Interviewer: The target is an Arm DNA-binding domain-containing protein from Bacteroidales: MPTVVVRFETCKKAIGYGTVYYRIYKGHNRRMEFSSHLHLPTSSWDETTKTIRGEHPKACLFRAQMEADLRLLNRIITEDVTGRLTMGDMIAIFKHQRTIIK

The starting binder is this nanobody: QVQLQESGGGLVQPGGSLRLSCAASGFPMGDWAMSWVRQAPGEGREWVSLILASNGRTYYVDSVKGRFTIARDNVKNTLYLLMDSLKSDDTAVYYCAKLPYDDEFDAKEYWGQGTQVTVSS

A model of the two together, with the target as the first chain:
């Protein structure tokens, strides 16, 4: 069964900031990764729990967005009962169906 | 090298029809999810339609459902968007996209140059 993990990468052009990425693993060491476009301060990222800290409204919005994104990605994976979707198709469906929380 | 070239846009009256084409070279289109994306003046890009590689299933944004049809001809390596019942809100530059793409990669191998569709009212 494919799995989704979250990765945070610090940005060289915006010191003190990073971007959340989603990574899909499927089969024998195959993986694909793509940007969430969630830019947040490094201090707001908890690498141990892979979560977004803080009670600031912007942090709450990003946390809600990441949670919704992960629910959608996992739904796409579980609804592929035959396992015939490629990782590329999974990402394509995600990008098409993603709703940006405002 | 991968290239995508859109064509078939133009000026059309409301209620009219257009067929957009996207000729692909350098890759077999049938192995990739493909999409049409549009951008109206002063707005962000909007996903319009998607066709999957694995099973050819199609998806549409709600505003074009029942009016637009995505189709792929793997022999000609060409993607189509058949647009019927056009509205002024459909005015945009339409792009063909090879998926998956990295949004930080705004290069020719993932996006075409676009074709303008104008629906005058």
């Amino acid at each position: 069964m494919p799995t989704v993990v979250v990765r945070f990468e610090t940005c060289k052009k915006a010191i003190g900031y990073g971007t959340v990425y989603y990574r899909i693993y499927k089969g024998h060491n195959r993986r694909m990764e793509f940007s969430s476009h969630l830019h947040l301060p490094t201090s707001s990222w908890d690498e141990t729990t892979k979560t977004i800290r803080g009670e600031h409204p912007k942090a709450c919005l990003f946390r809600a967005q990441m949670e919704a994104d992960l629910r959608l990605l996992n739904r796409i994976i579980t609804e592929d009962v035959t396992g015939r979707l490629t990782m590329g198709d999974m990402i394509a469906i995600f990008k098409h169906q993603r709703t940006i929380i405002k | 090298q991968v290239q995508l070239q859109e064509s078939g846009g133009g000026l059309v009256q409301p209620g009219g029809s257009l067929r957009l084409s996207c000729a692909a070279s350098g890759f077999p289109m049938g192995d990739w999810a493909m999409s049409w994306v549009r951008q109206a003046p002063g707005e962000g890009r909007e996903w319009v339609s998607l066709i999957l590689a694995s099973n050819g299933r199609t998806y549409y944004v709600d505003s074009v459902k029942g009016r637009f049809t995505i189709a792929r001809d793997n022999v000609k390596n060409t993607l189509y968007l058949l647009m019927d019942s056009l509205k002024s809100d459909d005015t945009a530059v339409y792009y063909c996209a090879k998926l998956p793409y990295d949004d930080e990669f705004d290069a020719k191998e993932y996006w075409g140059q676009g074709t303008q569709v104008t629906v005058s009212s």

Designer: All the structures and outcomes here are computed predictions, untested by experiment.

Interviewer: With residues numbered sequentially along each chain, does the binder substitution S54R push affinity up or down?

Designer: Down, by prediction. Ser54, in the binder's CDR2 loop, hydrogen-bonds to target Asp89 through both its backbone and its side chain. Arginine might seem a natural partner for aspartate, but the variant has no reliable pose. I infer that a short hydroxyl fits here better than a long, charged side chain. The starting design remains the baseline.

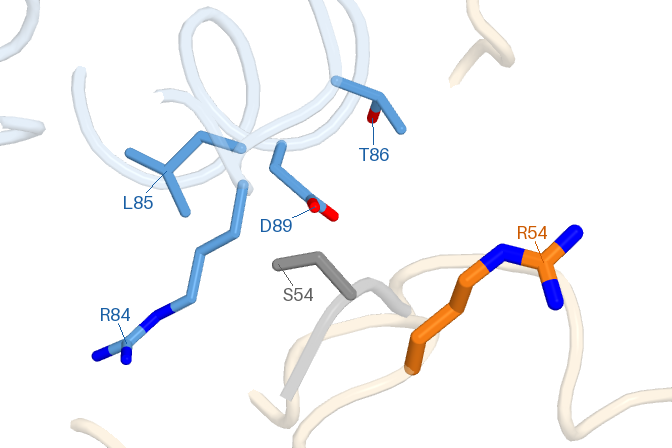
S54R is shown with the old side chain in gray, the new one in orange, and target Arg84, Leu85, Thr86 and Asp89 in blue. Here and below, any dashes link polar atoms that lie close in one sampled model; the text follows the consensus of the predictions, so the two can differ.

Interviewer: Does D103S, in CDR3, reduce how well the binder holds onto the target?

Designer: No, the predicted hold is about the same, so the baseline stays. Binder Asp103 touches and hydrogen-bonds to target His37 and forms a salt bridge with target Lys95. Serine makes no lasting contact, but the pose shifts and binder Glu109 pairs with that lysine, which may offset the loss.

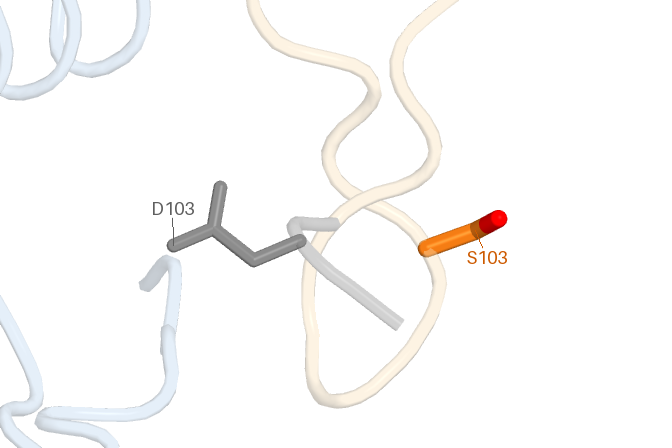
D103S is shown with the old binder laid onto the new pose and no target residue near enough to draw.

Interviewer: Describe how the D103F variant binds compared with the baseline.

Designer: It is predicted to bind far more weakly, and it cannot be placed on the target with confidence. Since serine is tolerated, losing the charge seems an insufficient explanation. More likely, a bulky hydrophobic ring suits the polar spot by target His37 and Lys95 poorly.

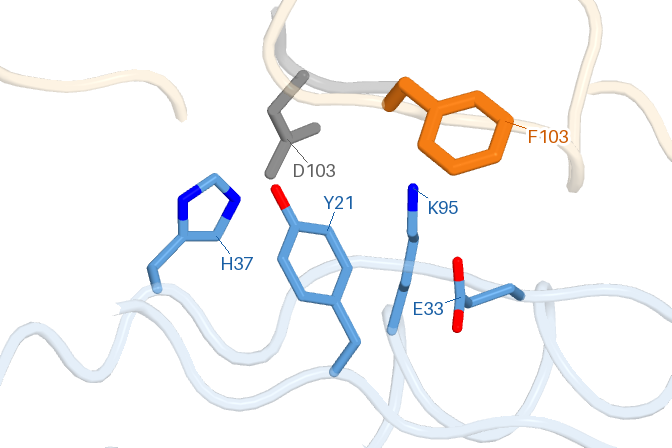
D103F is laid onto the earlier design's pose, beside target Tyr21, Glu33, His37 and Lys95.

Interviewer: Which way does Y101G, also in CDR3, move affinity?

Designer: Up, in the prediction, and this becomes the baseline. Binder Tyr101 makes a backbone hydrogen bond to target Lys95, whereas glycine only grazes target Met32 and Gly88. Binder Asp103 also stops resting against target His37. The gain appears next door, where binder Asp102 now packs against target Thr86 and Met87 and hydrogen-bonds to the latter's backbone. Glycine's flexibility probably lets the loop settle into that position.

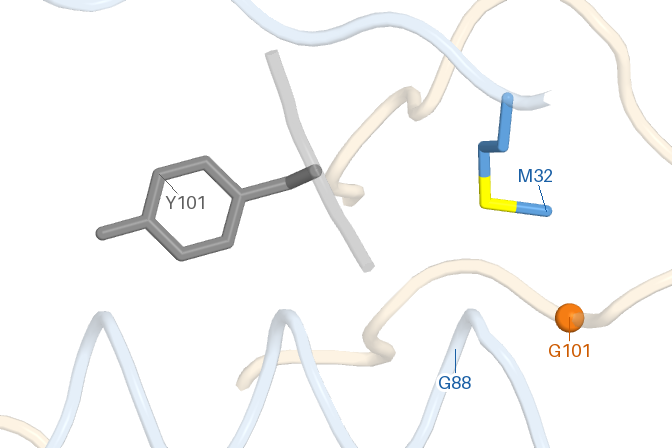
Y101G is shown with the old binder laid onto the new pose, near target Met32 and Gly88.

Interviewer: Does A33K, in CDR1, loosen the binder's hold?

Designer: Yes, the modelled hold is reduced. Binder Ala33 just brushes target Asp89 and Ala92. Lysine packs against both and Gly88, forming a salt bridge with Asp89, while binder Ser35 and Ser49 gain hydrogen bonds to target His96. However, binder Ala53 and Ser54 lose their backbone bonds to Asp89, and binder Tyr59 comes off His96. The new contacts apparently do not repay the disturbance to CDR2.

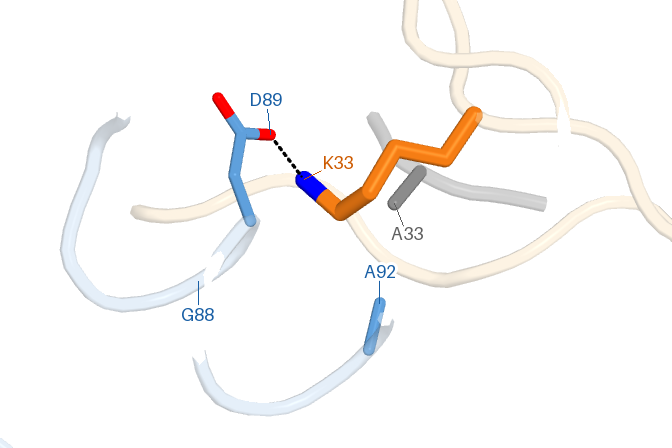
A33K is shown beside target Gly88, Asp89 and Ala92.

Interviewer: How does the D102Q variant compare with the baseline?

Designer: It is expected to bind about as well, and is not carried forward. Binder Asp102 forms a salt bridge with target Arg30, lies against Thr86 and Met87, and hydrogen-bonds to the backbone of Met87 and Gly88. Glutamine keeps only the Thr86 contact, and binder Phe105 loses contacts too. A new backbone bond between binder Gly101 and target Gly88 may compensate, but the contacts don't fully explain the tolerance.

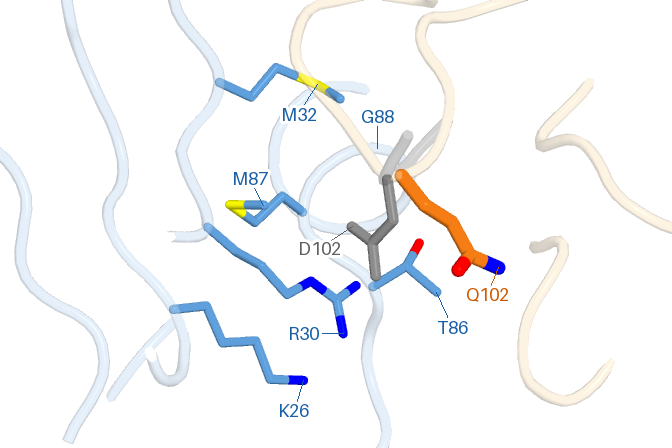
D102Q is shown with target residues including Arg30, Thr86, Met87 and Gly88.

Interviewer: Does A33Y raise or lower affinity?

Designer: It lowers predicted affinity sharply. Alanine's light contact with target Asp89 and Ala92 gives way to a variant with no dependable pose. Both lysine and tyrosine do worse at binder position 33 despite their different chemistry, which suggests there is little room for a large side chain.

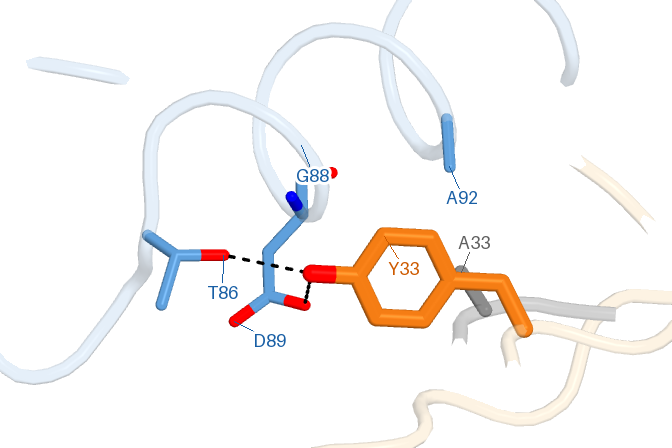
A33Y is shown near target Thr86, Gly88, Asp89 and Ala92.

Interviewer: Does F105W, in CDR3, weaken the hold?

Designer: Yes, the computed hold is weaker. Binder Phe105 lies against Arg23, Arg31 and Glu33 in the target's strands and makes a backbone-to-backbone hydrogen bond with Glu33. Tryptophan keeps no stable contact. Binder Pro100 also loses its packing, and the bond to target Gly88 passes from binder Asp102 to Gly101. The larger ring probably cannot sit where phenylalanine does, along the carbon-rich stems of those charged side chains.

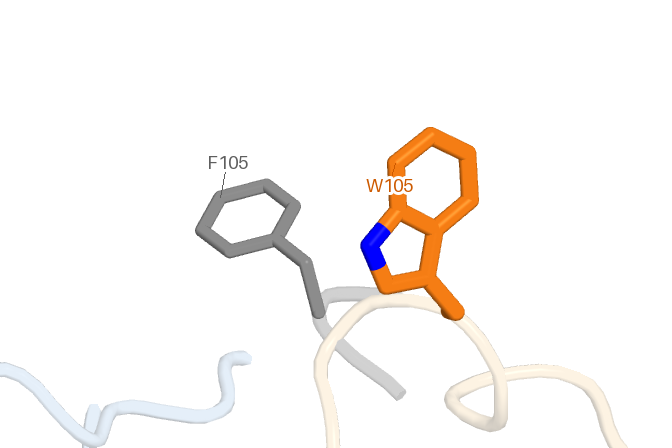
F105W is shown with the old binder laid onto the new pose and no target residue within drawing range.

Interviewer: Describe the binding of the neighboring E104W variant relative to the baseline.

Designer: It binds more weakly in the prediction. Binder Glu104 only skims target Arg31 and Met32, and tryptophan skims just Arg31. Binder Tyr60 and Gly101 gain backbone hydrogen bonds, but binder Pro100 loses target Ile91, and binder Asp102 loses its packing with target Met87 and its bond to Gly88. The ring seems to unsettle the loop without finding a surface to cover.

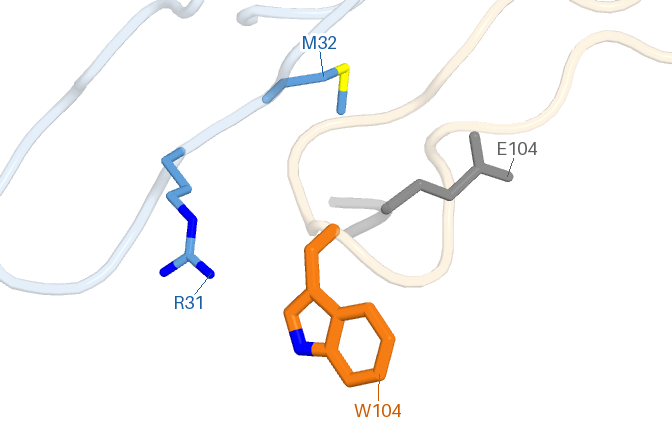
E104W is shown beside target Arg31 and Met32.

Interviewer: Does A107H, further along CDR3, send affinity up or down?

Designer: Down, as modelled. Binder Ala107 nestles against target Met32 and Phe34 while its backbone hydrogen-bonds to that of Glu33. Histidine makes only glancing contact with Met32 and Glu33, and binder Pro100 and Phe105 lose packing as well. A small side chain is probably what lets the two backbones approach.

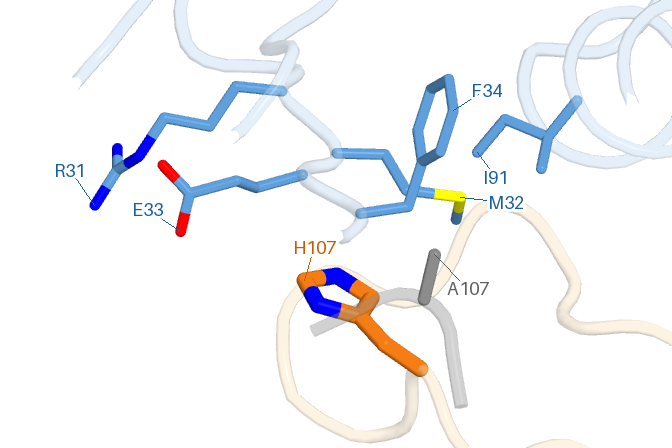
A107H is shown with target Arg31, Met32, Glu33, Phe34 and Ile91.

Interviewer: Does L99H, near the start of CDR3, reduce the hold?

Designer: No, the predicted hold becomes firmer, and the substitution joins Y101G in the baseline. Histidine rests against target Ala92 just as leucine does, while binder Pro100 loses contact with target Ile91 and binder Ala107 with target Phe34. A more polar ring may suit the neighborhood of target Lys95, but the contacts don't account for the gain.

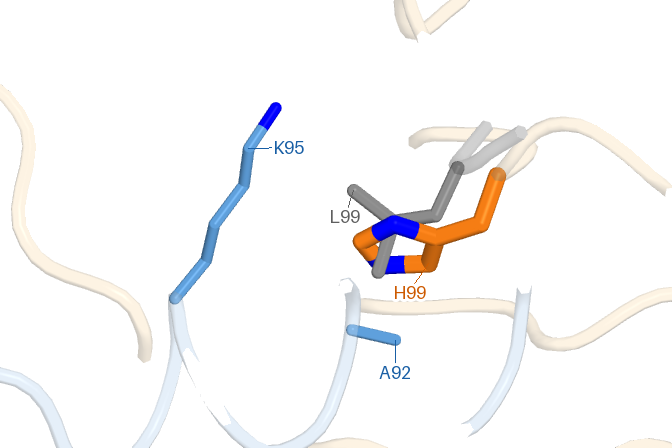
L99H is shown beside target Ala92 and Lys95.

Interviewer: How does the L52D variant, in CDR2, bind compared with that baseline?

Designer: Far more weakly, by prediction, and without a trustworthy pose. Binder Leu52 packs against Asp89 and Ile93 on the target's helix. Aspartate would remove hydrophobic cover from the isoleucine and put one negative charge near another, and either effect could contribute.

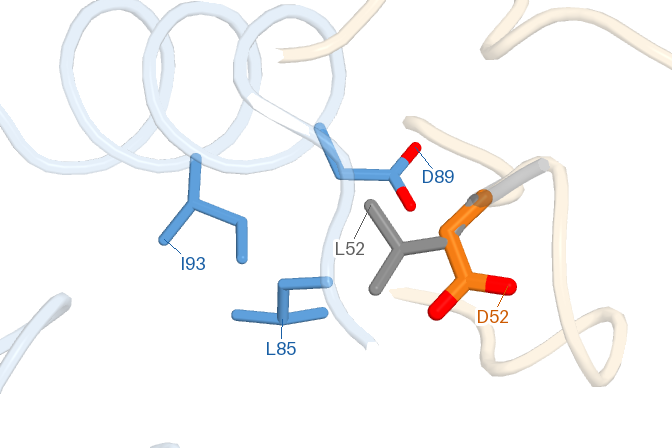
L52D is laid onto the earlier design's pose, near target Leu85, Asp89 and Ile93.

Interviewer: In which direction does Y59V, also in CDR2, shift affinity?

Designer: Predicted affinity goes down. The ring of binder Tyr59 lies against target Ile93 and His96, while valine maintains no contact with the target. It is hydrophobic, but apparently too short to reach the helix.

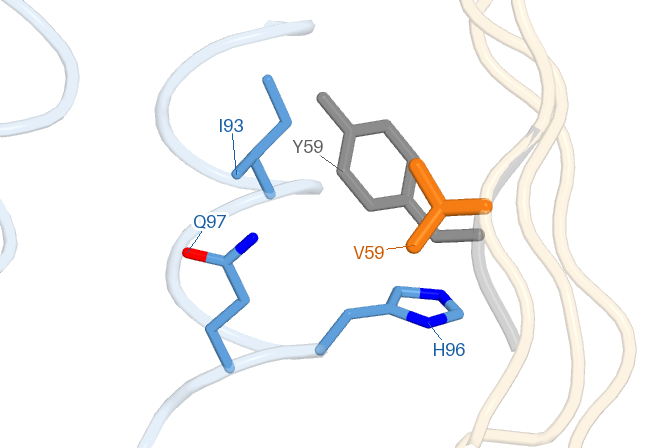
Y59V is shown with target Ile93, His96 and Gln97.

Interviewer: Does Y59L lessen the hold?

Designer: No, the expected hold is essentially unaffected, and the baseline keeps tyrosine. Leucine loses target His96 but still reaches Ile93, and binder Ser35 gains a hydrogen bond to that histidine. Taken with valine, this step suggests that reaching Ile93 matters more than having an aromatic ring.

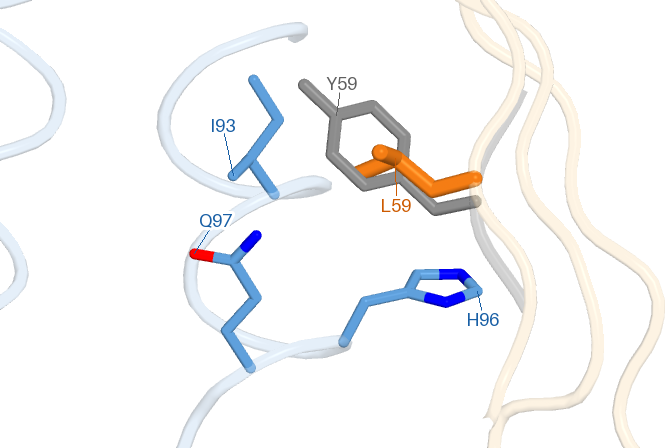
Y59L is shown with target Ile93, His96 and Gln97.

Interviewer: Describe how the A53S variant, in the same loop, compares with the baseline.

Designer: It is predicted to bind much as the baseline does, so alanine stays. Serine preserves the backbone hydrogen bond to target Asp89 and adds one from its hydroxyl, while binder Ser35 bonds to target His96. Polar groups must give up water to pair with each other, which may be why the extra bonds bring no clear benefit.

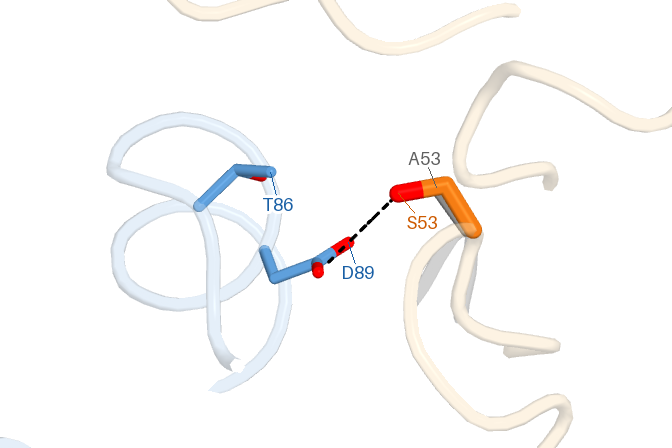
A53S is shown beside target Thr86 and Asp89.

Interviewer: Does P100A, in CDR3, push affinity up or down?

Designer: Up, as computed, and the baseline takes this substitution. Binder Pro100 packs against target Met32, whereas alanine only brushes Met32 and Gly88. Further along the loop, binder Ala107 gains a backbone hydrogen bond to target Lys95. Proline restricts the backbone, so removing it plausibly lets CDR3 seat itself better.

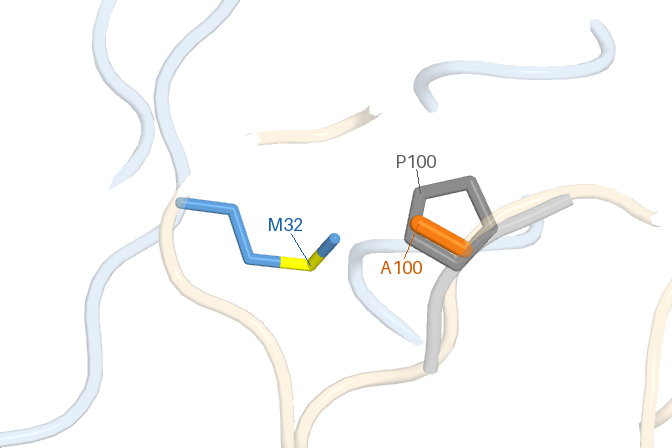
P100A is shown beside target Met32.

Interviewer: Does L50I, in CDR2, reduce the binder's grip?

Designer: Yes, the modelled grip is reduced, so leucine stays. Binder Leu50 touches target Ala92, Ile93 and His96, and isoleucine keeps all but Ile93. The two side chains are the same size, but isoleucine branches nearer the backbone, so shape is the likely cause.

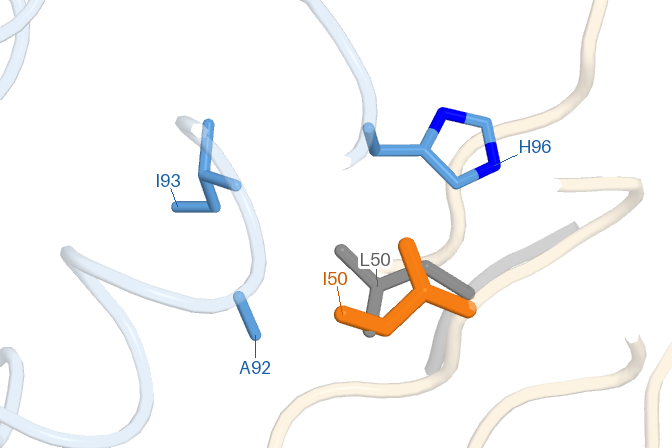
L50I is shown with target Ala92, Ile93 and His96.

Interviewer: Which design ranks best overall?

Designer: The one carrying L99H, P100A and Y101G. It is predicted to bind far better than the start, and its interface is modelled with confidence.

Its sequence is: QVQLQESGGGLVQPGGSLRLSCAASGFPMGDWAMSWVRQAPGEGREWVSLILASNGRTYYVDSVKGRFTIARDNVKNTLYLLMDSLKSDDTAVYYCAKHAGDDEFDAKEYWGQGTQVTVSS

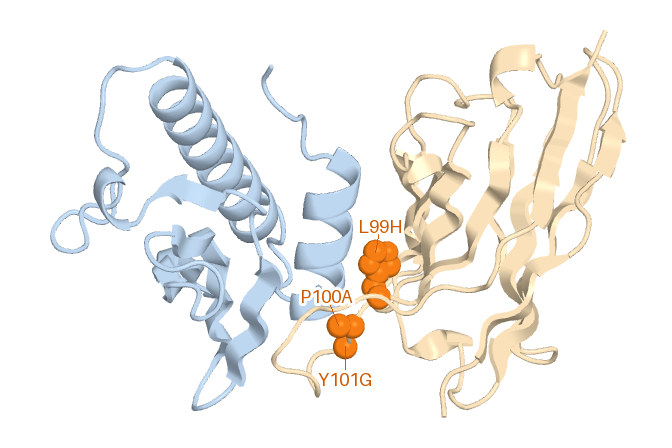
The whole final complex is shown with the target in pale blue, the binder in pale orange and the side chains that differ from the start as orange spheres.

Interviewer: What does this target want from a binder?

Designer: The predictions favor well-fitted hydrophobic cover for the target's helix. Binder Leu50, Leu52 and Tyr59 converge on target Ile93, with leucine also acceptable at 59, while binder framework residue Trp47, which is never varied, lies against target Lys95 and His96. Target Asp89 is best met by small residues offering hydrogen bonds: alanine or serine at binder position 53 and serine at 54.

In CDR3, they favor histidine at 99 followed by alanine and glycine, probably so the loop can adapt. Binder Phe105 and the small Ala107 pair with the backbone of target Glu33, and binder Glu109 forms a salt bridge with target Lys95. Binder Asp102 pairs with target Arg30, though the tolerance of glutamine there, and of serine at 103, suggests that neither charge is essential on its own.

They disfavor bulky replacements at binder positions 33, 54, 103, 104 and 107, tryptophan at 105, a negative charge at 52, and early-branching side chains at 50 or 59 that lose touch with target Ile93. An added contact is best judged by what happens to the rest of the interface.